Mutating a minibinder against a Didymodactylos carnosus TIR domain

The target was a TIR domain-containing protein from Didymodactylos carnosus. The site spanned a helix, the adjacent strand edge, neighboring loops and the start of another helix.

Target sequence: MSGKHIMLSYQRDNQELVGQVFDKLIAQNIEVWMDIRGGMRPNMWQALAEGIENAAAICCFLTPRYQTSEYCLRELQYAIDQKVLVIPCRLCSNWKPTGALGFLTAGLLWIDFRDKAEHPIDTAIRELIDHVQMHVYDREPVFFPGMLIHRVKT

Starting 68-residue binder: NEEEAKERAKELYAELISLLDEKIAKGENPEDFEFYKDLYKEAFKLKNVKPEVLSSNFKFAIKILEAL

Modelled complex:
């Protein structure tokens, strides 16, 4: 119900690829929401903020253009402030996040969406689906020795 | 119930498409809104997708589009 959807955060140039991700996740009955791109309009922020606040996770599709997008960075920063899980997806060979984006995503496991013959997009999408089902919906808590842990089930 | 959920999703789909058509007709970035229109049409065609998942999607999209 509330708190189950996956928000897809992306730079406009990548909407075709992200559309494929959207289709595949929906086909698995994963509640995935497309971040419809609408500039820096104040009216839009209320609806977007509500979408992010109630997300189970935000999946961000990282490219150099994502890194320089004020819209994308604001979206990601708000998700982090709201303690929404971040799932980085890296799309570009020979590139890593740096600067503010690098700082915000440091240490996070990421999904390899770099399009190569040995790792086609369908494999990357399957890995994302498995990640969401295992780590967002059935997630195992982070282990510290001697600490009680529990799994989120639904 | 299942039939009510399917009708709700269908109603939301129709509203969503109508809003997208309005944005396309206004002429600003019509290729982007045509992309979203196609995206949601393909989602609506999918078999074995729960109506609640579709409704969730369509409600959010409607909210964003109304704010644009």
């Amino acid at each position: 119900m509330s708190g189950k959807h996956i928000m897809l955060s992306y730079q406009r140039d990548n909407q075709e690829l992200v559309g494929q991700v959207f289709d595949k996740l929906i086909a698995q009955n994963i509640e995935v929401w497309m971040d419809i791109r609408g500039g820096m309009r104040p009216n839009m922020w209320q609806a977007l903020a509500e979408g992010i606040e109630n997300a189970a996770a935000i999946c961000c599709f990282l490219t150099p253009r994502y890194q320089t997008s004020e819209y994308c960075l604001r979206e990601l920063q708000y998700a982090i402030d709201q303690k929404v899980l971040v799932i980085p997806c890296r799309l570009c060979s020979n590139w890593k996040p740096t600067g503010a984006l690098g700082f915000l995503t440091a240490g996070l496991l990421w999904i390899d969406f770099r399009d190569k013959a040995e790792h086609p997009i369908d494999t990357a999408i399957r890995e994302l689906i498995d990640h969401v089902q295992m780590h967002v919906y059935d997630r195992e808590p982070v282990f510290f020795p001697g600490m009680l842990i529990h799994r989120v089930k639904t | 119930n299942e039939e009510e959920a399917k009708e709700r999703a269908k109603e939301l789909y129709a509203e969503l498409i109508s809003l997208l058509d309005e944005k396309i007709a206004k002429g600003e970035n019509p290729e982007d809104f045509e992309f979203y229109k196609d995206l949601y049409k393909e989602a609506f065609k999918l078999k074995n997708v729960k109506p609640e998942v579709l409704s969730s999607n369509f409600k959010f999209a409607i909210k964003i589009l109304e704010a644009l």

The binder met this site with its second and third helices and the loop between them. All structures and binding outcomes here were computed, not measured. Each candidate was built on the incumbent, the best design up to that point, and compared with it.

The first candidate was Asp32→Arg + Ile64→Arg. Binder Asp32 had formed a salt bridge with target Arg12, while Ile64, in the third helix, had rested against target Ile36, Met44, Ala47 and Leu48. After these mutations, the binder showed a large loss in predicted affinity, and the incumbent stayed. No reliable pose emerged. Charge repulsion at Arg12 and a charge forced into a hydrophobic patch were both plausible causes.

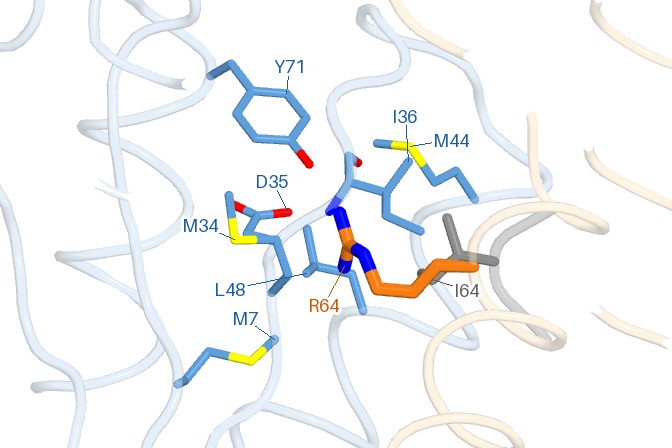
Ile64→Arg overlaid on the earlier pose near target Ile36, Met44 and Leu48, with the old side chain gray, the new one orange and target residues blue. Here and below, any dashes link polar atoms that lie close in one sampled model; the description keeps to bonds found in a majority of the models.

Next came Glu42→Arg, at a second-helix position with no consistent target contact. Incorporating it boosted predicted affinity, making this the incumbent. Arg42 formed a salt bridge with target Asp23, and binder Val53 gained contact with target Ile26. Replacing a negative charge near Asp23 with a long, positive side chain probably explained the gain.

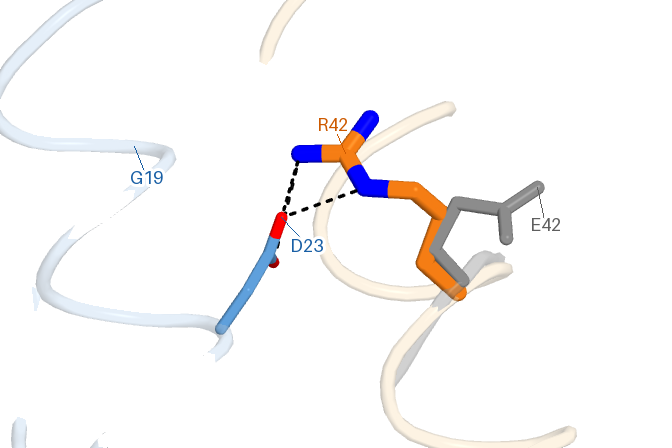
Glu42→Arg with target Gly19 and Asp23.

Ala67→His enlarged a residue near the binder's C-terminus that had only grazed target Asn43. The computed binding call was essentially unchanged, so Ala67 stayed. Histidine lay against target Asn43 and Ala47, but contact at this edge apparently added little.

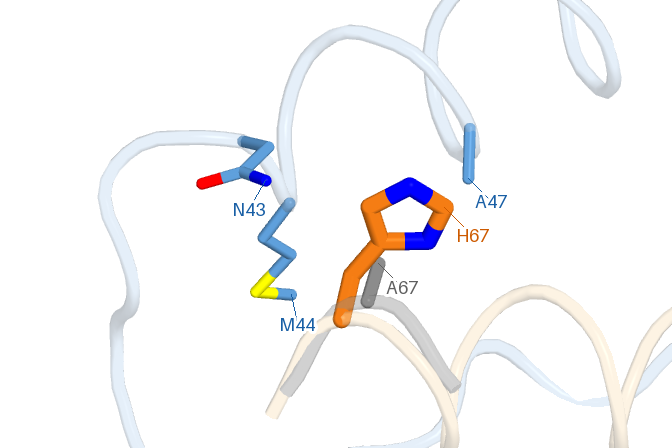
Ala67→His with target Asn43, Met44 and Ala47.

Ile64→Gln + Leu68→Gln replaced two hydrophobic residues, the first touching target Ile36, Ala47 and Leu48, the second target Met44. The candidate showed about the same predicted affinity as the incumbent and was set aside. Gln64 still touched target Ile36 and hydrogen-bonded to the backbone of Met34 and Ile36, while Gln68 met target Gly39. The hydrogen bonds may have offset the lost hydrophobic packing.

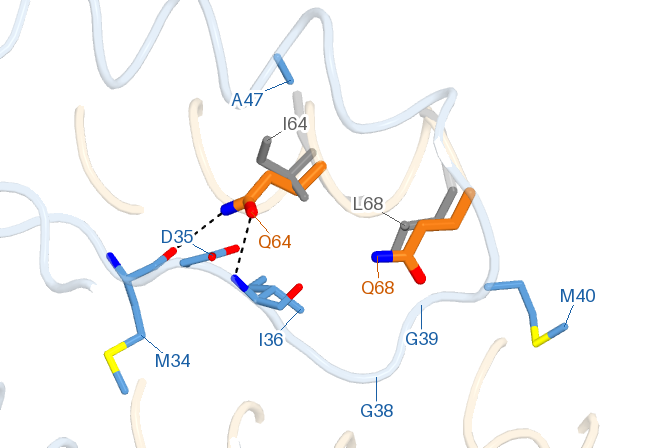
Ile64→Gln + Leu68→Gln with target Met34, Ile36, Gly39 and Ala47.

Asn29→Ser changed a binder loop residue that had no lasting contact with the target. Incorporating it left predicted affinity about level, and it was not kept. Serine made no stable contact either, which likely explained the indifference.

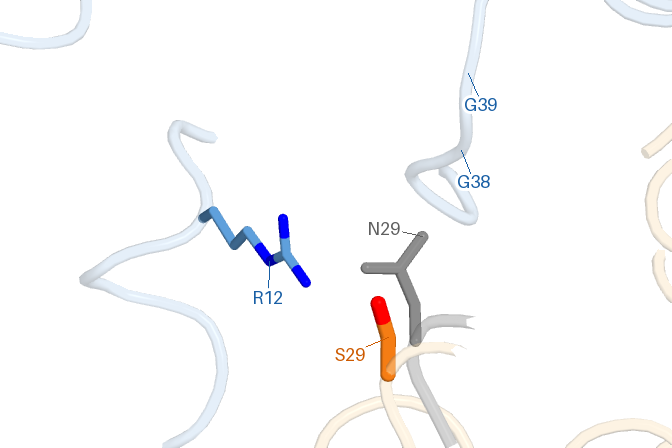
Binder Asn29→Ser with target Arg12, Gly38 and Gly39.

In Ala43→Arg + Asn48→Ala, the second-helix alanine had brushed target Phe22 and Ile26, and the loop asparagine had made a backbone hydrogen bond to target Asn29. Predicted binding was far weaker, so the incumbent held. Arg43 contacted target Phe22 and formed a salt bridge with Asp23, but Ala48 lost the hydrogen bond. Binder Leu46 and Ile64 also came away from target Ala27 and Ile36, respectively. Arginine may have crowded a tight spot, or removing asparagine may have reshaped the loop.

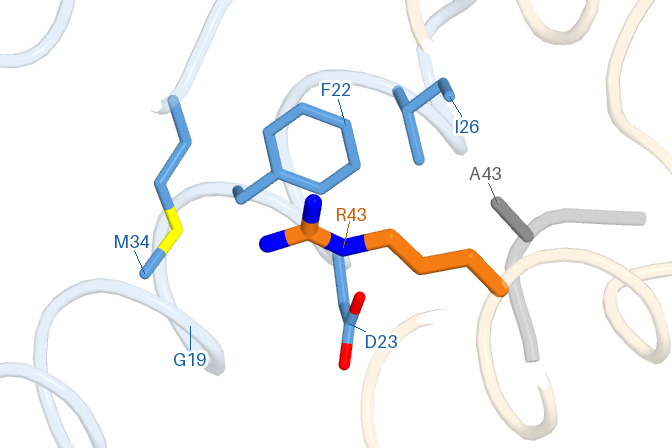
Ala43→Arg with target Phe22, Asp23 and Ile26.

Leu65→Ile altered a third-helix residue lying against target Ile36. After it, modelled affinity was on a par with the incumbent, and Leu65 stayed. Isoleucine kept the contact, as suited a similar hydrophobic side chain, although binder Tyr36 lost its hydrogen bond to target Tyr10.

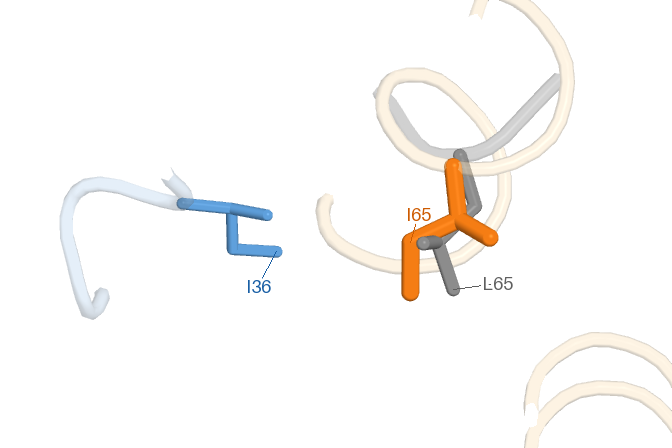
Leu65→Ile with target Ile36.

Arg42→Gln + Leu46→Phe changed the salt-bridge partner of target Asp23 and a loop residue touching target Ala27. Incorporating the pair reduced predicted affinity, and it was dropped. Gln42 hardly reached Asp23, Phe46 settled against target Asp23 and Ile26, and binder Val53 lost contact with Ile26. Losing the salt bridge was a likely cause, consistent with the earlier single mutation, but the bulkier ring could have contributed.

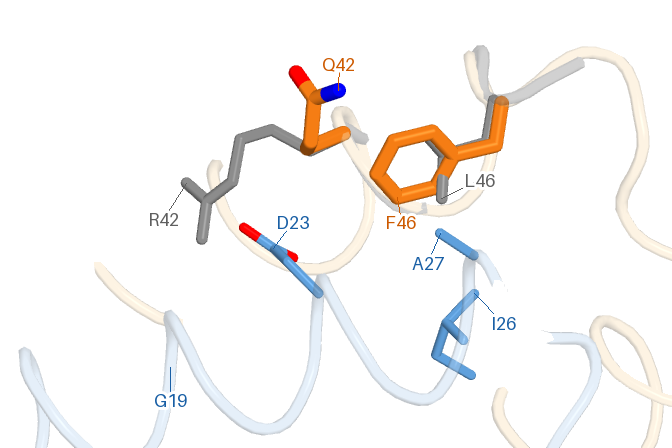
Arg42→Gln + Leu46→Phe with target Asp23, Ile26 and Ala27.

Glu28→Lys reversed the charge of a binder loop residue with no regular target contact. The computed call was little changed, so Glu28 remained. Lysine found no steady partner either, suggesting that charge mattered little there.

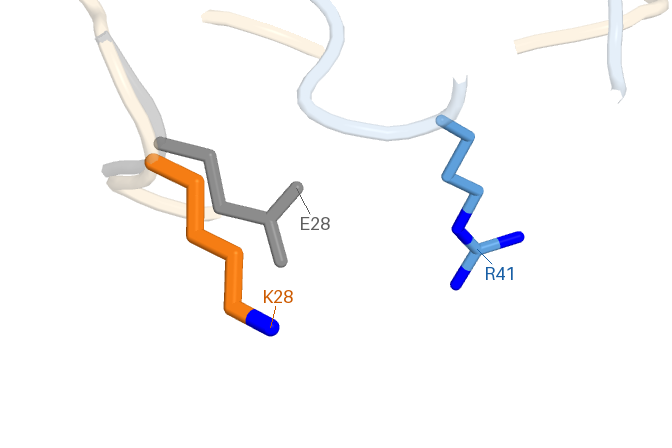
Glu28→Lys with target Arg41.

Lys63→Val + Ile64→Val shortened two third-helix residues. Lys63 had paired with target Glu50, and Ile64 had touched target Ile36, Ala47 and Leu48. The resulting binder roughly matched the incumbent in predicted affinity and did not replace it. Val63 only skimmed target Ala47, and Val64 retained just target Ile36, which binder Leu65 no longer touched. The Glu50 salt bridge thus seemed dispensable, perhaps because it was exposed to water.

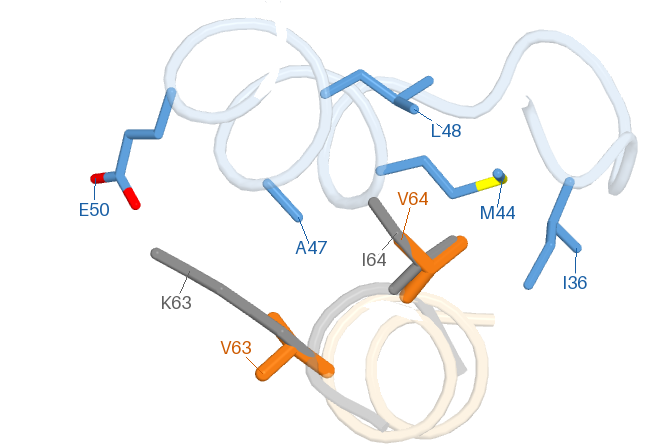
Lys63→Val + Ile64→Val with target Ile36, Ala47, Leu48 and Glu50.

Phe35→Ala + Leu54→Phe came next. Second-helix Phe35 had covered target Gln15, Glu16 and Met34, whereas third-helix Leu54 had scarcely met target Ile26. Incorporating these mutations lowered predicted affinity, and neither was kept. Ala35 made only a glancing contact with Gln15, and Phe54 remained marginal. A few contacts appeared elsewhere, but binder Ile64 lost target Ile36. Removing the broad ring at 35 was the likelier cause, though Phe54 might have disturbed the binder's own packing.

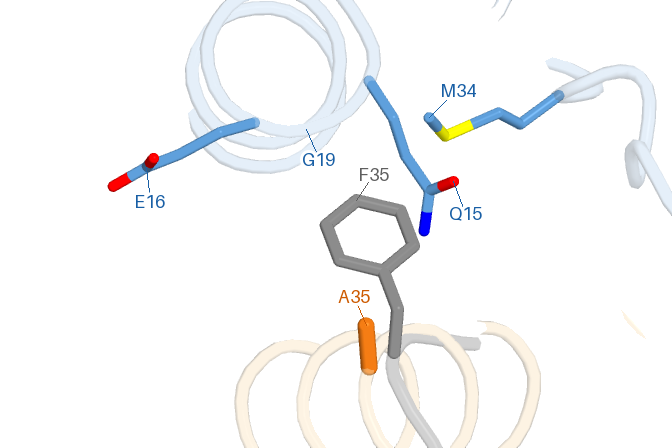
Phe35→Ala with target Gln15, Glu16 and Met34.

Asn57→Thr + Phe60→Asn changed the third helix where it faced the target strand. Asn57 had touched target Phe22 and hydrogen-bonded to the Val32 backbone, and Phe60 had lain against target Met7 and Trp33. Binding was called improved in the prediction, and this became the incumbent. Thr57 kept both interactions and added target Ile26, while Asn60 stayed against Trp33 and also hydrogen-bonded to the Val32 backbone. Nearby contacts shifted, with binder Ala43 gaining target Phe22 and binder Phe35 losing target Met34. Threonine's methyl group may have suited the hydrophobic surface and asparagine the exposed backbone, but neither could be credited alone.

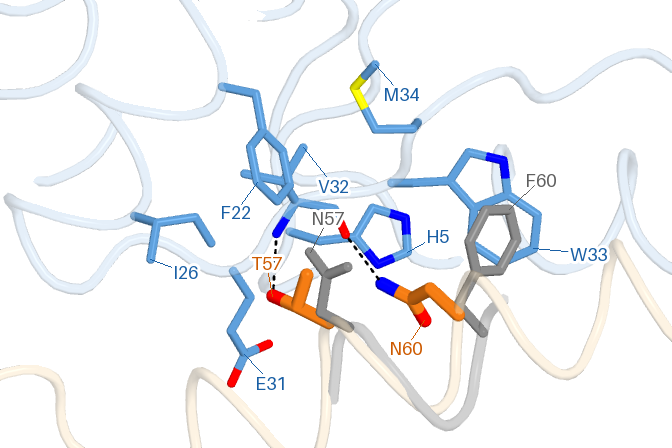
Asn57→Thr + Phe60→Asn with target Phe22, Ile26, Val32 and Trp33.

Ala67→Arg revisited the residue resting on target Asn43. After this mutation, predicted affinity stayed near the incumbent's, and alanine was retained. Arg67 reached target Met44 and Ala47 instead. As with histidine, extra bulk at the rim seemed to earn little.

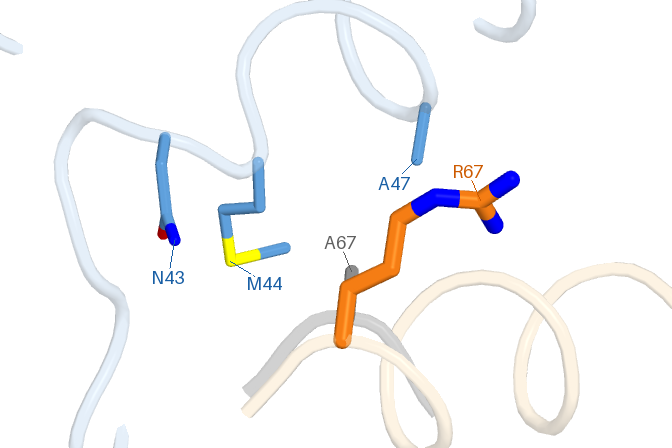
Ala67→Arg with target Asn43, Met44 and Ala47.

Asn60→Leu replaced the side chain that touched target Trp33 and hydrogen-bonded to the Val32 backbone. Incorporating it did not appreciably alter predicted affinity, so Asn60 stayed. Leucine lost the hydrogen bond but contacted target His5 and Trp33, and binder Lys63 gained target Ala47. Packing apparently could substitute for that bond, so the earlier gain probably did not rest on it alone.

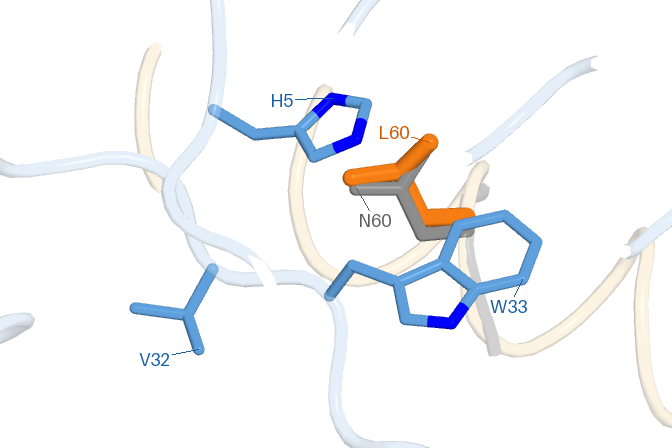
Asn60→Leu with target His5, Val32 and Trp33.

Glu52→Phe changed a third-helix residue in faint contact with target Glu31. The computed call was about even, and the incumbent remained. The ring leaned on Glu31, but a charged surface residue presumably offered it little hydrophobic burial.

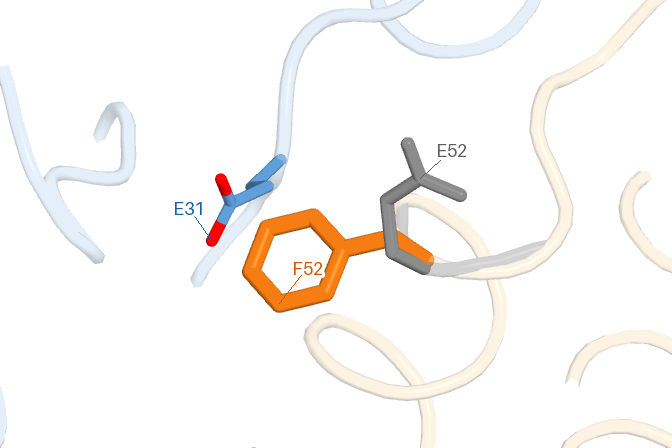
Glu52→Phe with target Glu31.

Leu39→Asn + Glu52→Leu paired that same peripheral position with second-helix Leu39, which had sat against target Gly19, Phe22 and Met34. After these mutations, the binder lost predicted affinity, and they were discarded. Asn39 kept only Phe22, binder Tyr36 lost target Met34, and Leu52 hardly touched Glu31. Since position 52 had tolerated phenylalanine, the polar residue in the hydrophobic patch was the more probable cause.

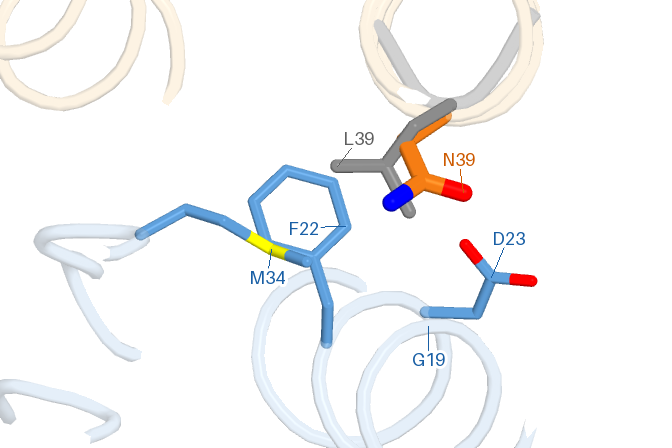
Leu39→Asn with target Gly19, Phe22 and Met34.

The best design overall carried Glu42→Arg + Asn57→Thr + Phe60→Asn. It had a confidently modelled interface and was predicted to bind far better than the start.

Final sequence: NEEEAKERAKELYAELISLLDEKIAKGENPEDFEFYKDLYKRAFKLKNVKPEVLSSTFKNAIKILEAL

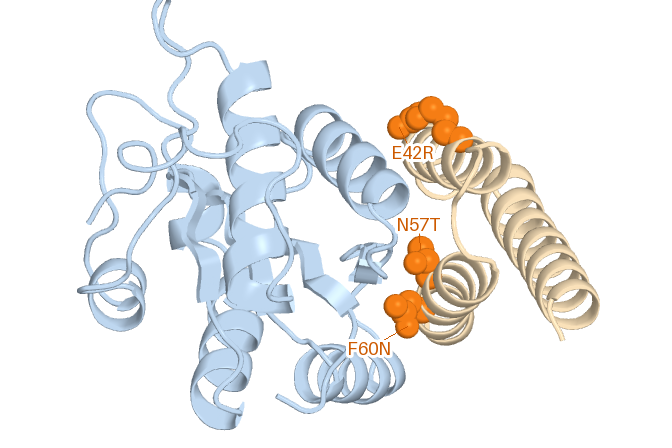
The final complex, with the target pale blue, the binder pale orange and side chains that differ from the start as orange spheres.

For this target, the predictions favored hydrophobic cover over its Phe22, Ile26, Met34 and Ile36, with charged partners alongside. On the binder, the clearest preference was arginine at 42, facing target Asp23. The favored second helix also kept Asp32 opposite target Arg12, aromatic Phe35 and Tyr36, hydrophobic Leu39 and small Ala43, followed by a loop whose backbone at 48 and 50 bonded to target Asn29. Along the target strand, the predictions favored Thr57 together with asparagine or leucine at 60. Binder positions 28, 29, 52, 63, 65, 67 and 68 tolerated the substitutions tried, and 64 accepted uncharged valine or glutamine.

The changes to avoid were arginine at 32 or 64, loss of the ring at 35, a polar residue at 39, loss of the charge at 42, and bulk at 43 or disruption of the loop at 48. Each of these came from a double mutant, so the individual warnings remained inferences.